# A nanobody against the active-site face of thioredoxin

The surface covered by this nanobody (VHH) surrounds the active site of a thioredoxin from Thermoprotei. It offers a tryptophan and a methionine beside the catalytic cysteines, loops with accessible backbone, and a charged patch to one side. All structures here were computed, and every effect on binding is a prediction from how the modelled interface scored, not a measurement.

Target: MPSGVVQLTEANFDEYLGKYPLVIVDFWAEWCMPCKVYAPLFEELAKRYSGRAVFAKVNVDENPSIARRYSIMSIPTTIVFYKGREYERLIGLSPMNMMRLRNIIENLS

Starting nanobody: EVQLVESGGGLVQTGDSLRLSCAASGSLSGLNFMAWFRQAPGKQRELVARVGSDGSTKYADFAKVRFTISRDTAKQTVYLQMSSLRPEDTAVYYCAVNLAYGSYWGQGTQVTVSS

Modelled complex:
Amino acid sequence: MPSGVVQLTEANFDEYLGKYPLVIVDFWAEWCMPCKVYAPLFEELAKRYSGRAVFAKVNVDENPSIARRYSIMSIPTTIVFYKGREYERLIGLSPMNMMRLRNIIENLS
Amino acid sequence: EVQLVESGGGLVQTGDSLRLSCAASGSLSGLNFMAWFRQAPGKQRELVARVGSDGSTKYADFAKVRFTISRDTAKQTVYLQMSSLRPEDTAVYYCAVNLAYGSYWGQGTQVTVSS
């Protein structure tokens, strides 16, 4: 199981969803200021839950087909994939979203 | 939730001008900037221009001379005035807002510049 936050692209996105039962994806872009605030918090969760979930990020400007496939219209957006399917999505940067994400990981891992 | 609707795109000829408009609904509380991005076929989305909540502007190099970004704060609307259009300006143009808690963009408007 990969450690830290893995960068996913159109080349390996489906591989990771098929290989790991719990994959948590941060959708982001360089111009998105709240995404930059979120990134270190997401990395902290990746460390806390190492071995229990794969944490990944997708740059929506570099991977428009993935962004379109999941209808990403705002960022940061976190999608939890469980057994290859979207389980839940959390839109925006908020403490409520951070709490919800932790609860999901605890329940599914 | 913020929704953005772009308009003003179309098919034009080299040398023509176009004005793009983007109206935002919902609250823009915590606004950092409004912006125009574009994406040509097979390319990554790139900044065209942005205007900050303080009125400051930033332009990509290709846009500095030929394009002007402006906004109407009362209407929550951002504009892109494009002049001296070239075939390489052909792209889907996206309006975006960058807020303290998240960033949003619209579905885009197509601009096609023929020779």

Numbering is sequential along each chain and follows no antibody scheme. In the starting model, the target's W31 lay against the binder's F33, F37, A96, S103 and W105. The binder's Y101, S103 and W105 formed backbone hydrogen bonds with target L93, I75 and M73, respectively, while framework residues Q39, Q44 and R45 covered target D61, E62 and P64. All mutations below were made in the binder.

## L28I + G102T

L28I + G102T was predicted to be advantageous. Position 28, in CDR1, made no lasting target contact as either residue. In CDR3, G102 had grazed target P34, I75 and P76, and threonine extended that light contact to S74 and G92, perhaps filling space or stiffening the loop.

Binder N98 gained a hydrogen bond to the target's M33 backbone and Y101 settled against L93, while binder N32, F33 and Q39 lost their packing. Neither mutation was tested alone, and both were carried forward.

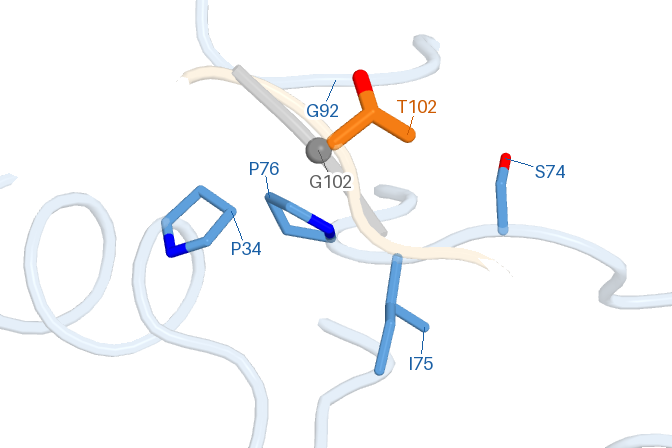
G102T near target P34, S74, I75, P76 and G92, with the old side chain gray, the new one orange and target residues blue. Each close-up shows one of several predicted models, with close polar atoms joined by dashes; only those that persist from model to model count as bonds in the text.

## L99R + S103D

L99R + S103D was expected to reduce affinity greatly, and the complex could not be modelled with confidence. Both sites are in CDR3, where L99 had only brushed target P34, but S103 had nestled against W31 and C32. A carboxylate may be costly to bury there, although the arginine could also have been responsible. Neither was kept.

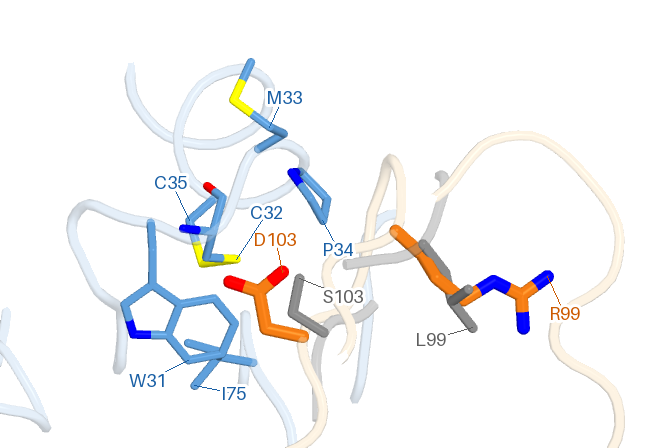
S103D and L99R, overlaid on the earlier pose, with target W31, C32, M33, P34, C35 and I75.

## Y104P

Y104P was far inferior by the score and was dropped. The CDR3 tyrosine had rested against target S74, between two residues that bonded to the target's backbone. Proline removes the aromatic ring and restricts the main chain, but with no reliable binding geometry for this variant, the cause remained uncertain.

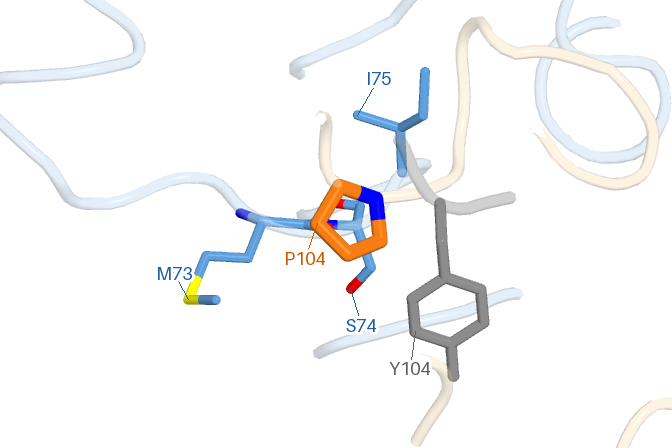
Y104P, overlaid on the earlier pose, beside target M73, S74 and I75.

## S53N

Predicted affinity was much lower with S53N, which was discarded. This CDR2 serine had no persistent contact with the target, and the variant could not be placed reliably. The contacts did not explain the loss.

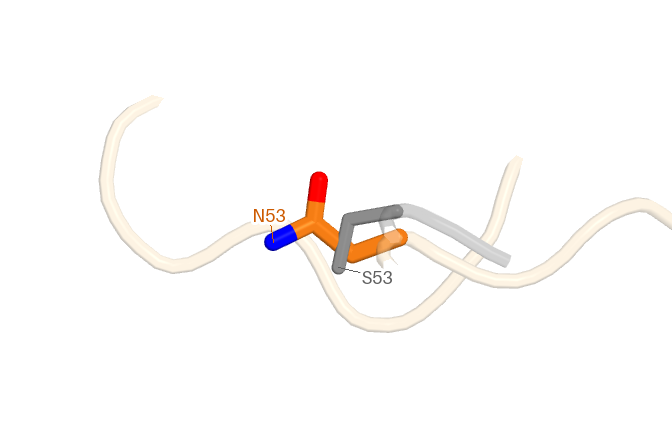
S53N, overlaid on the earlier pose, with no target residue close enough to draw.

## A96D

A96D was predicted to be severely damaging and was not kept. The methyl group of A96, at the base of CDR3, had lain against target W31. Aspartate would bring a larger, charged group into this nonpolar contact, which probably explains why no convincing complex emerged.

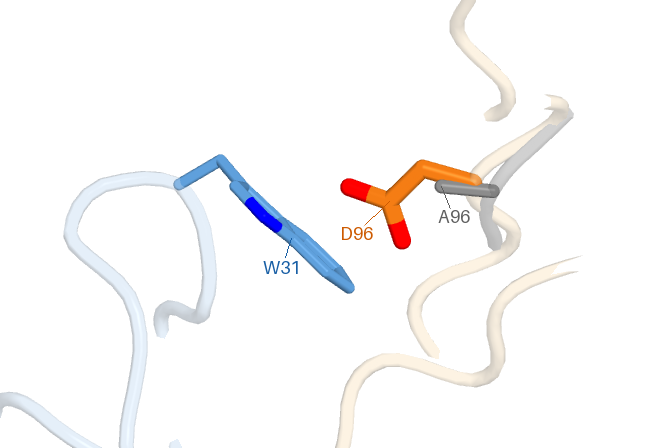
A96D, overlaid on the earlier pose, next to target W31.

## Y101F

Y101F was predicted to be tolerated, scoring about level with the best design so far. Like tyrosine, phenylalanine at this CDR3 position leaned on target L93 and formed a backbone hydrogen bond with it, so the hydroxyl appeared dispensable. Elsewhere, binder Q44 gained contact with target E62, and W105 lost contact with S74. Tyrosine was retained.

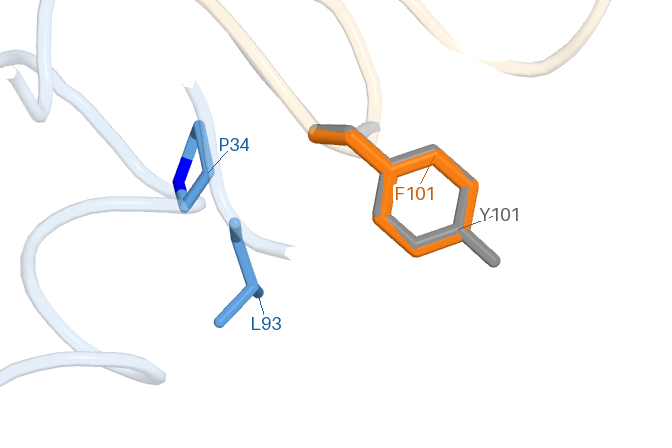
Y101F beside target P34 and L93.

## N98I + A100L

N98I + A100L was expected to be a much weaker binder and was set aside, its placement on the target uncertain. In CDR3, N98 had lain against target M33 and hydrogen-bonded to the backbone of W31 and M33, whereas A100 only skimmed P34. Isoleucine cannot make side-chain hydrogen bonds, a plausible cause, though the leucine's effect was not separated.

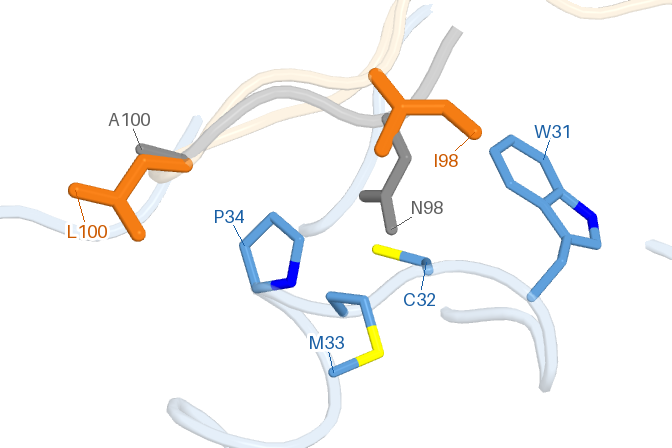
N98I and A100L near target W31, C32, M33 and P34.

## N98W + S103L

N98W + S103L was predicted to be highly damaging and was not adopted. It put bulky hydrophobic groups in place of two compact polar ones that had sat against the target's W31–M33 stretch. No dependable model resulted. Crowding at either site could account for this, as could the loss of asparagine's hydrogen bonds.

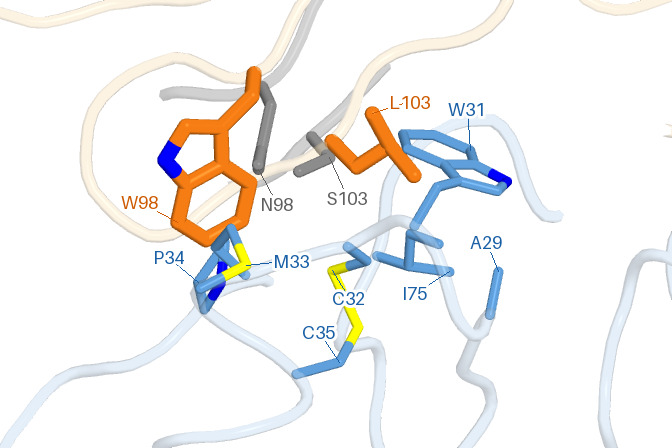
N98W and S103L, overlaid on the earlier pose, with target A29, W31, C32, M33, P34, C35 and I75.

## A100P + S103H

With A100P + S103H, predicted affinity was far lower, and both were dropped. Histidine may have been too large for the serine's place against target W31 and C32, disturbing the backbone bond to I75. Proline, replacing an alanine at the edge of the interface, might equally have distorted CDR3. The modelled complex was too uncertain to distinguish these causes.

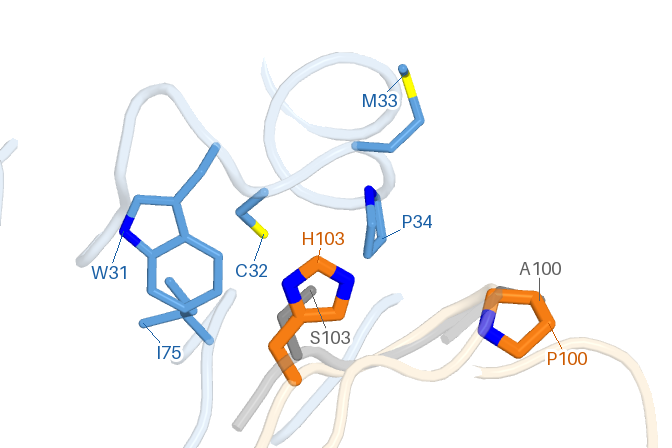
S103H and A100P near target W31, C32, M33, P34 and I75.

## L99V + Y101F

L99V + Y101F was far inferior by the score, gave no trustworthy complex and was discarded. Since Y101F alone had been tolerated, suspicion fell on L99V or the combination. L99 had made only glancing contact with target P34, so the β-branched valine may have acted through the shape of CDR3.

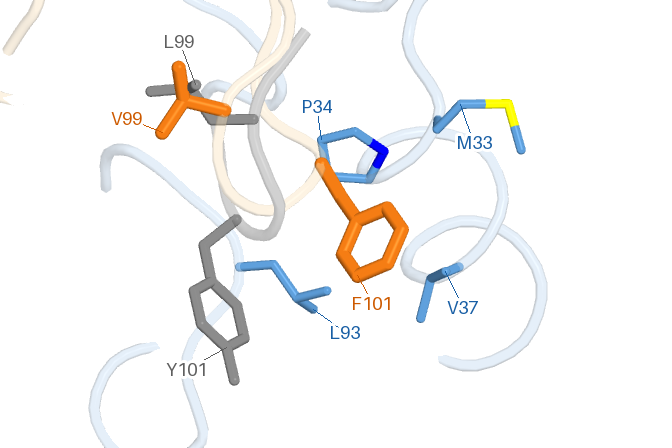
Y101F and L99V, overlaid on the earlier pose, with target M33, P34, V37 and L93.

## N98S + Y104P

N98S + Y104P was expected to enhance affinity greatly and became the best design so far. Serine gave up asparagine's hydrogen bond to the target's W31 backbone, kept the bond and packing with M33, and now fitted against W31. P104 only grazed target M73 and S74. Binder F33, Q39 and Q44 gained packing against target W31, P64 and E62, respectively.

The smaller residue at 98 may have let the nanobody sit more snugly around W31. Y104P alone had been predicted to be severely damaging, so its outcome depended on position 98. N98S was never tested alone, leaving open whether proline helped or was merely accommodated.

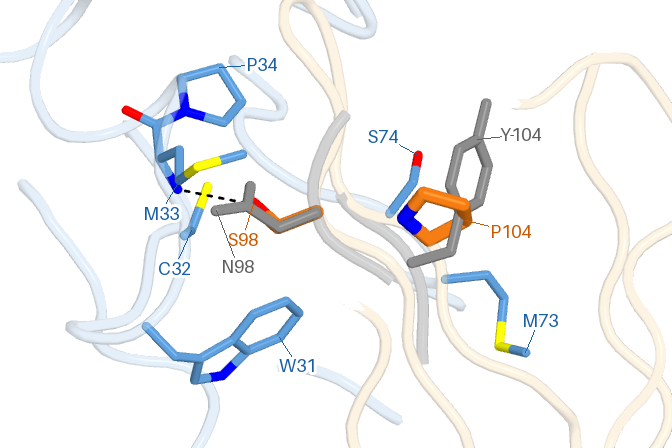
N98S and Y104P with target W31, C32, M33, P34, M73 and S74.

## L31P + S98Y

L31P + S98Y was expected to be a far weaker binder than the best design so far, and was not kept. Tyrosine probably could not fit where S98 had met target W31 and M33, or reproduce its hydrogen bond. The binder's L31 had only brushed M33, but proline could have reshaped CDR1. No reliable model was available to settle the question.

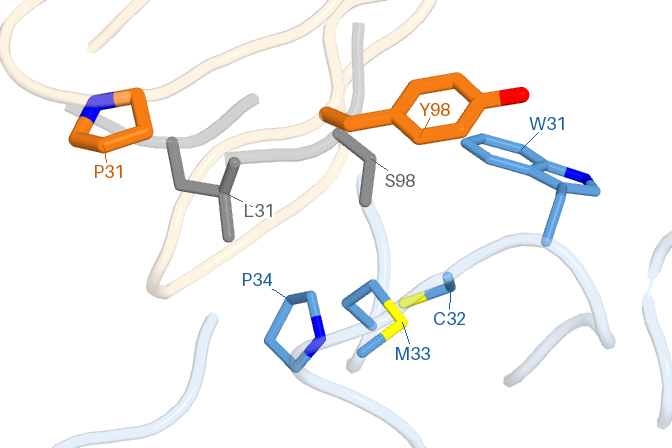
S98Y and L31P near target W31, C32, M33 and P34.

## F33L + S98H

F33L + S98H was predicted to be very damaging and was dropped, with the binding mode left unresolved. Binder F33, in CDR1, and S98 had both pressed against target W31 and M33. Leucine removed an aromatic partner for those residues, while histidine put a ring where a small hydroxyl had fitted. Either could have spoiled the contact.

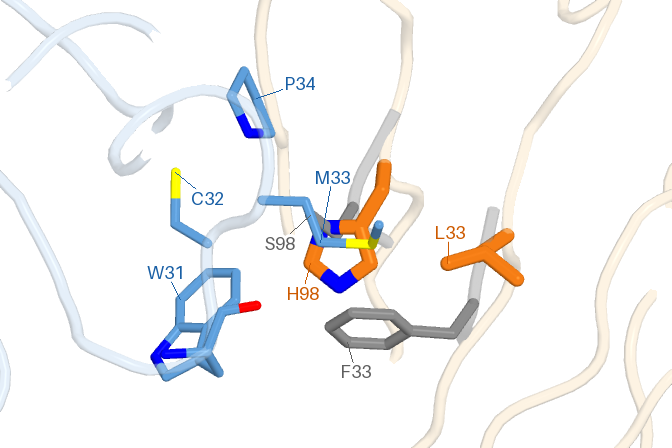
S98H and F33L near target W31, C32, M33 and P34.

## Y101L

Y101L lowered predicted affinity sharply and was not adopted. Y101's steady contact in the best design so far was its backbone hydrogen bond with target L93. Leucine could in principle make this bond too, yet the complex became uncertain. Given the earlier tolerance of phenylalanine, an aromatic ring may help position this part of CDR3.

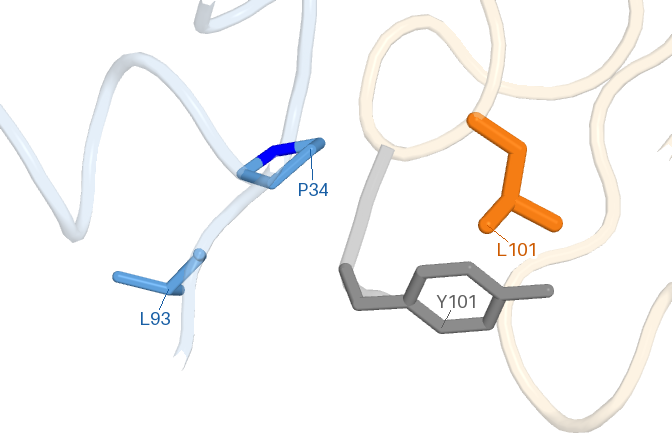
Y101L, overlaid on the earlier pose, beside target P34 and L93.

## Y101K

Y101K was also far inferior by the score and was discarded, having yielded no credible geometry. Lysine would place a flexible, charged chain beside the target's nonpolar L93. Because uncharged leucine had also fared badly, loss of the ring was the simpler inference.

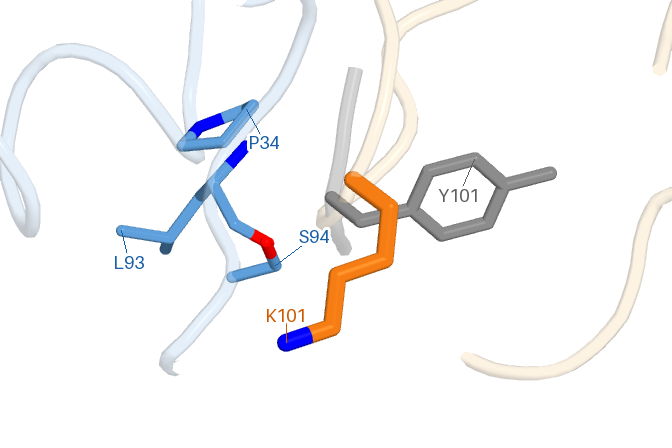
Y101K, overlaid on the earlier pose, beside target P34, L93 and S94.

## A100R

A100R was predicted to be advantageous and was carried forward. Like alanine, arginine only skimmed target P34 and L93, so its contacts did not explain the gain. This CDR3 position may simply be exposed enough to accommodate a long, charged side chain.

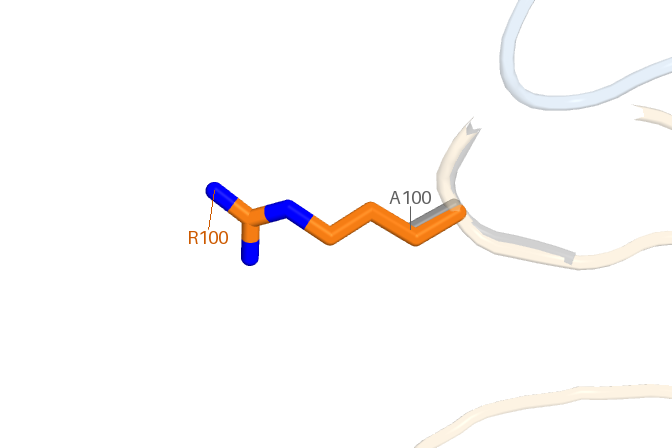
A100R, with no target residue close enough to draw.

## The final design

The best design overall combined L28I + N98S + A100R + G102T + Y104P. It was far superior to the start by the score, and its interface was modelled with confidence.

Final nanobody: EVQLVESGGGLVQTGDSLRLSCAASGSISGLNFMAWFRQAPGKQRELVARVGSDGSTKYADFAKVRFTISRDTAKQTVYLQMSSLRPEDTAVYYCAVSLRYTSPWGQGTQVTVSS

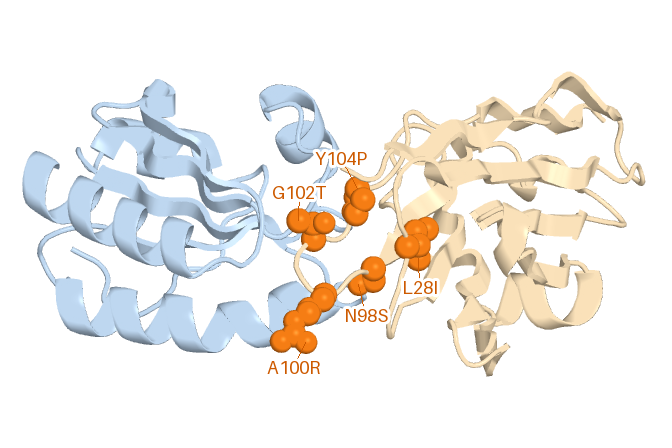
The whole final complex, with the target pale blue, the binder pale orange and side chains that differ from the start as orange spheres.

## What this target wants from a binder

The predictions favor enclosing target W31 with both aromatic and small residues: the binder's F33, F37 and W105 alongside A96, S98 and S103. At 98 they favor a small hydrogen-bonding side chain that reaches the target's M33 backbone, with serine succeeding in company with P104. They also favor retaining the backbone bonds from binder 101, 103 and 105 to target L93, I75 and M73, with an aromatic ring at 101.

The framework extended the final modelled interface, with binder Q39 against target P64 and hydrogen-bonded to R68, Q44 against E62, and R45 bonded to the D61 backbone. These positions were never varied. At the interface's edge, the predictions favor arginine over alanine at 100 and accommodate threonine at 102.

They argue against aspartate at 96, leucine or lysine at 101, and proline at 104 while 98 remains asparagine. Bulk at 98 and bulk or charge at 103 also look unfavorable, though these were tested only in paired mutations. The results at 53 and 99 suggest that even residues with little or no target contact may not be free to change.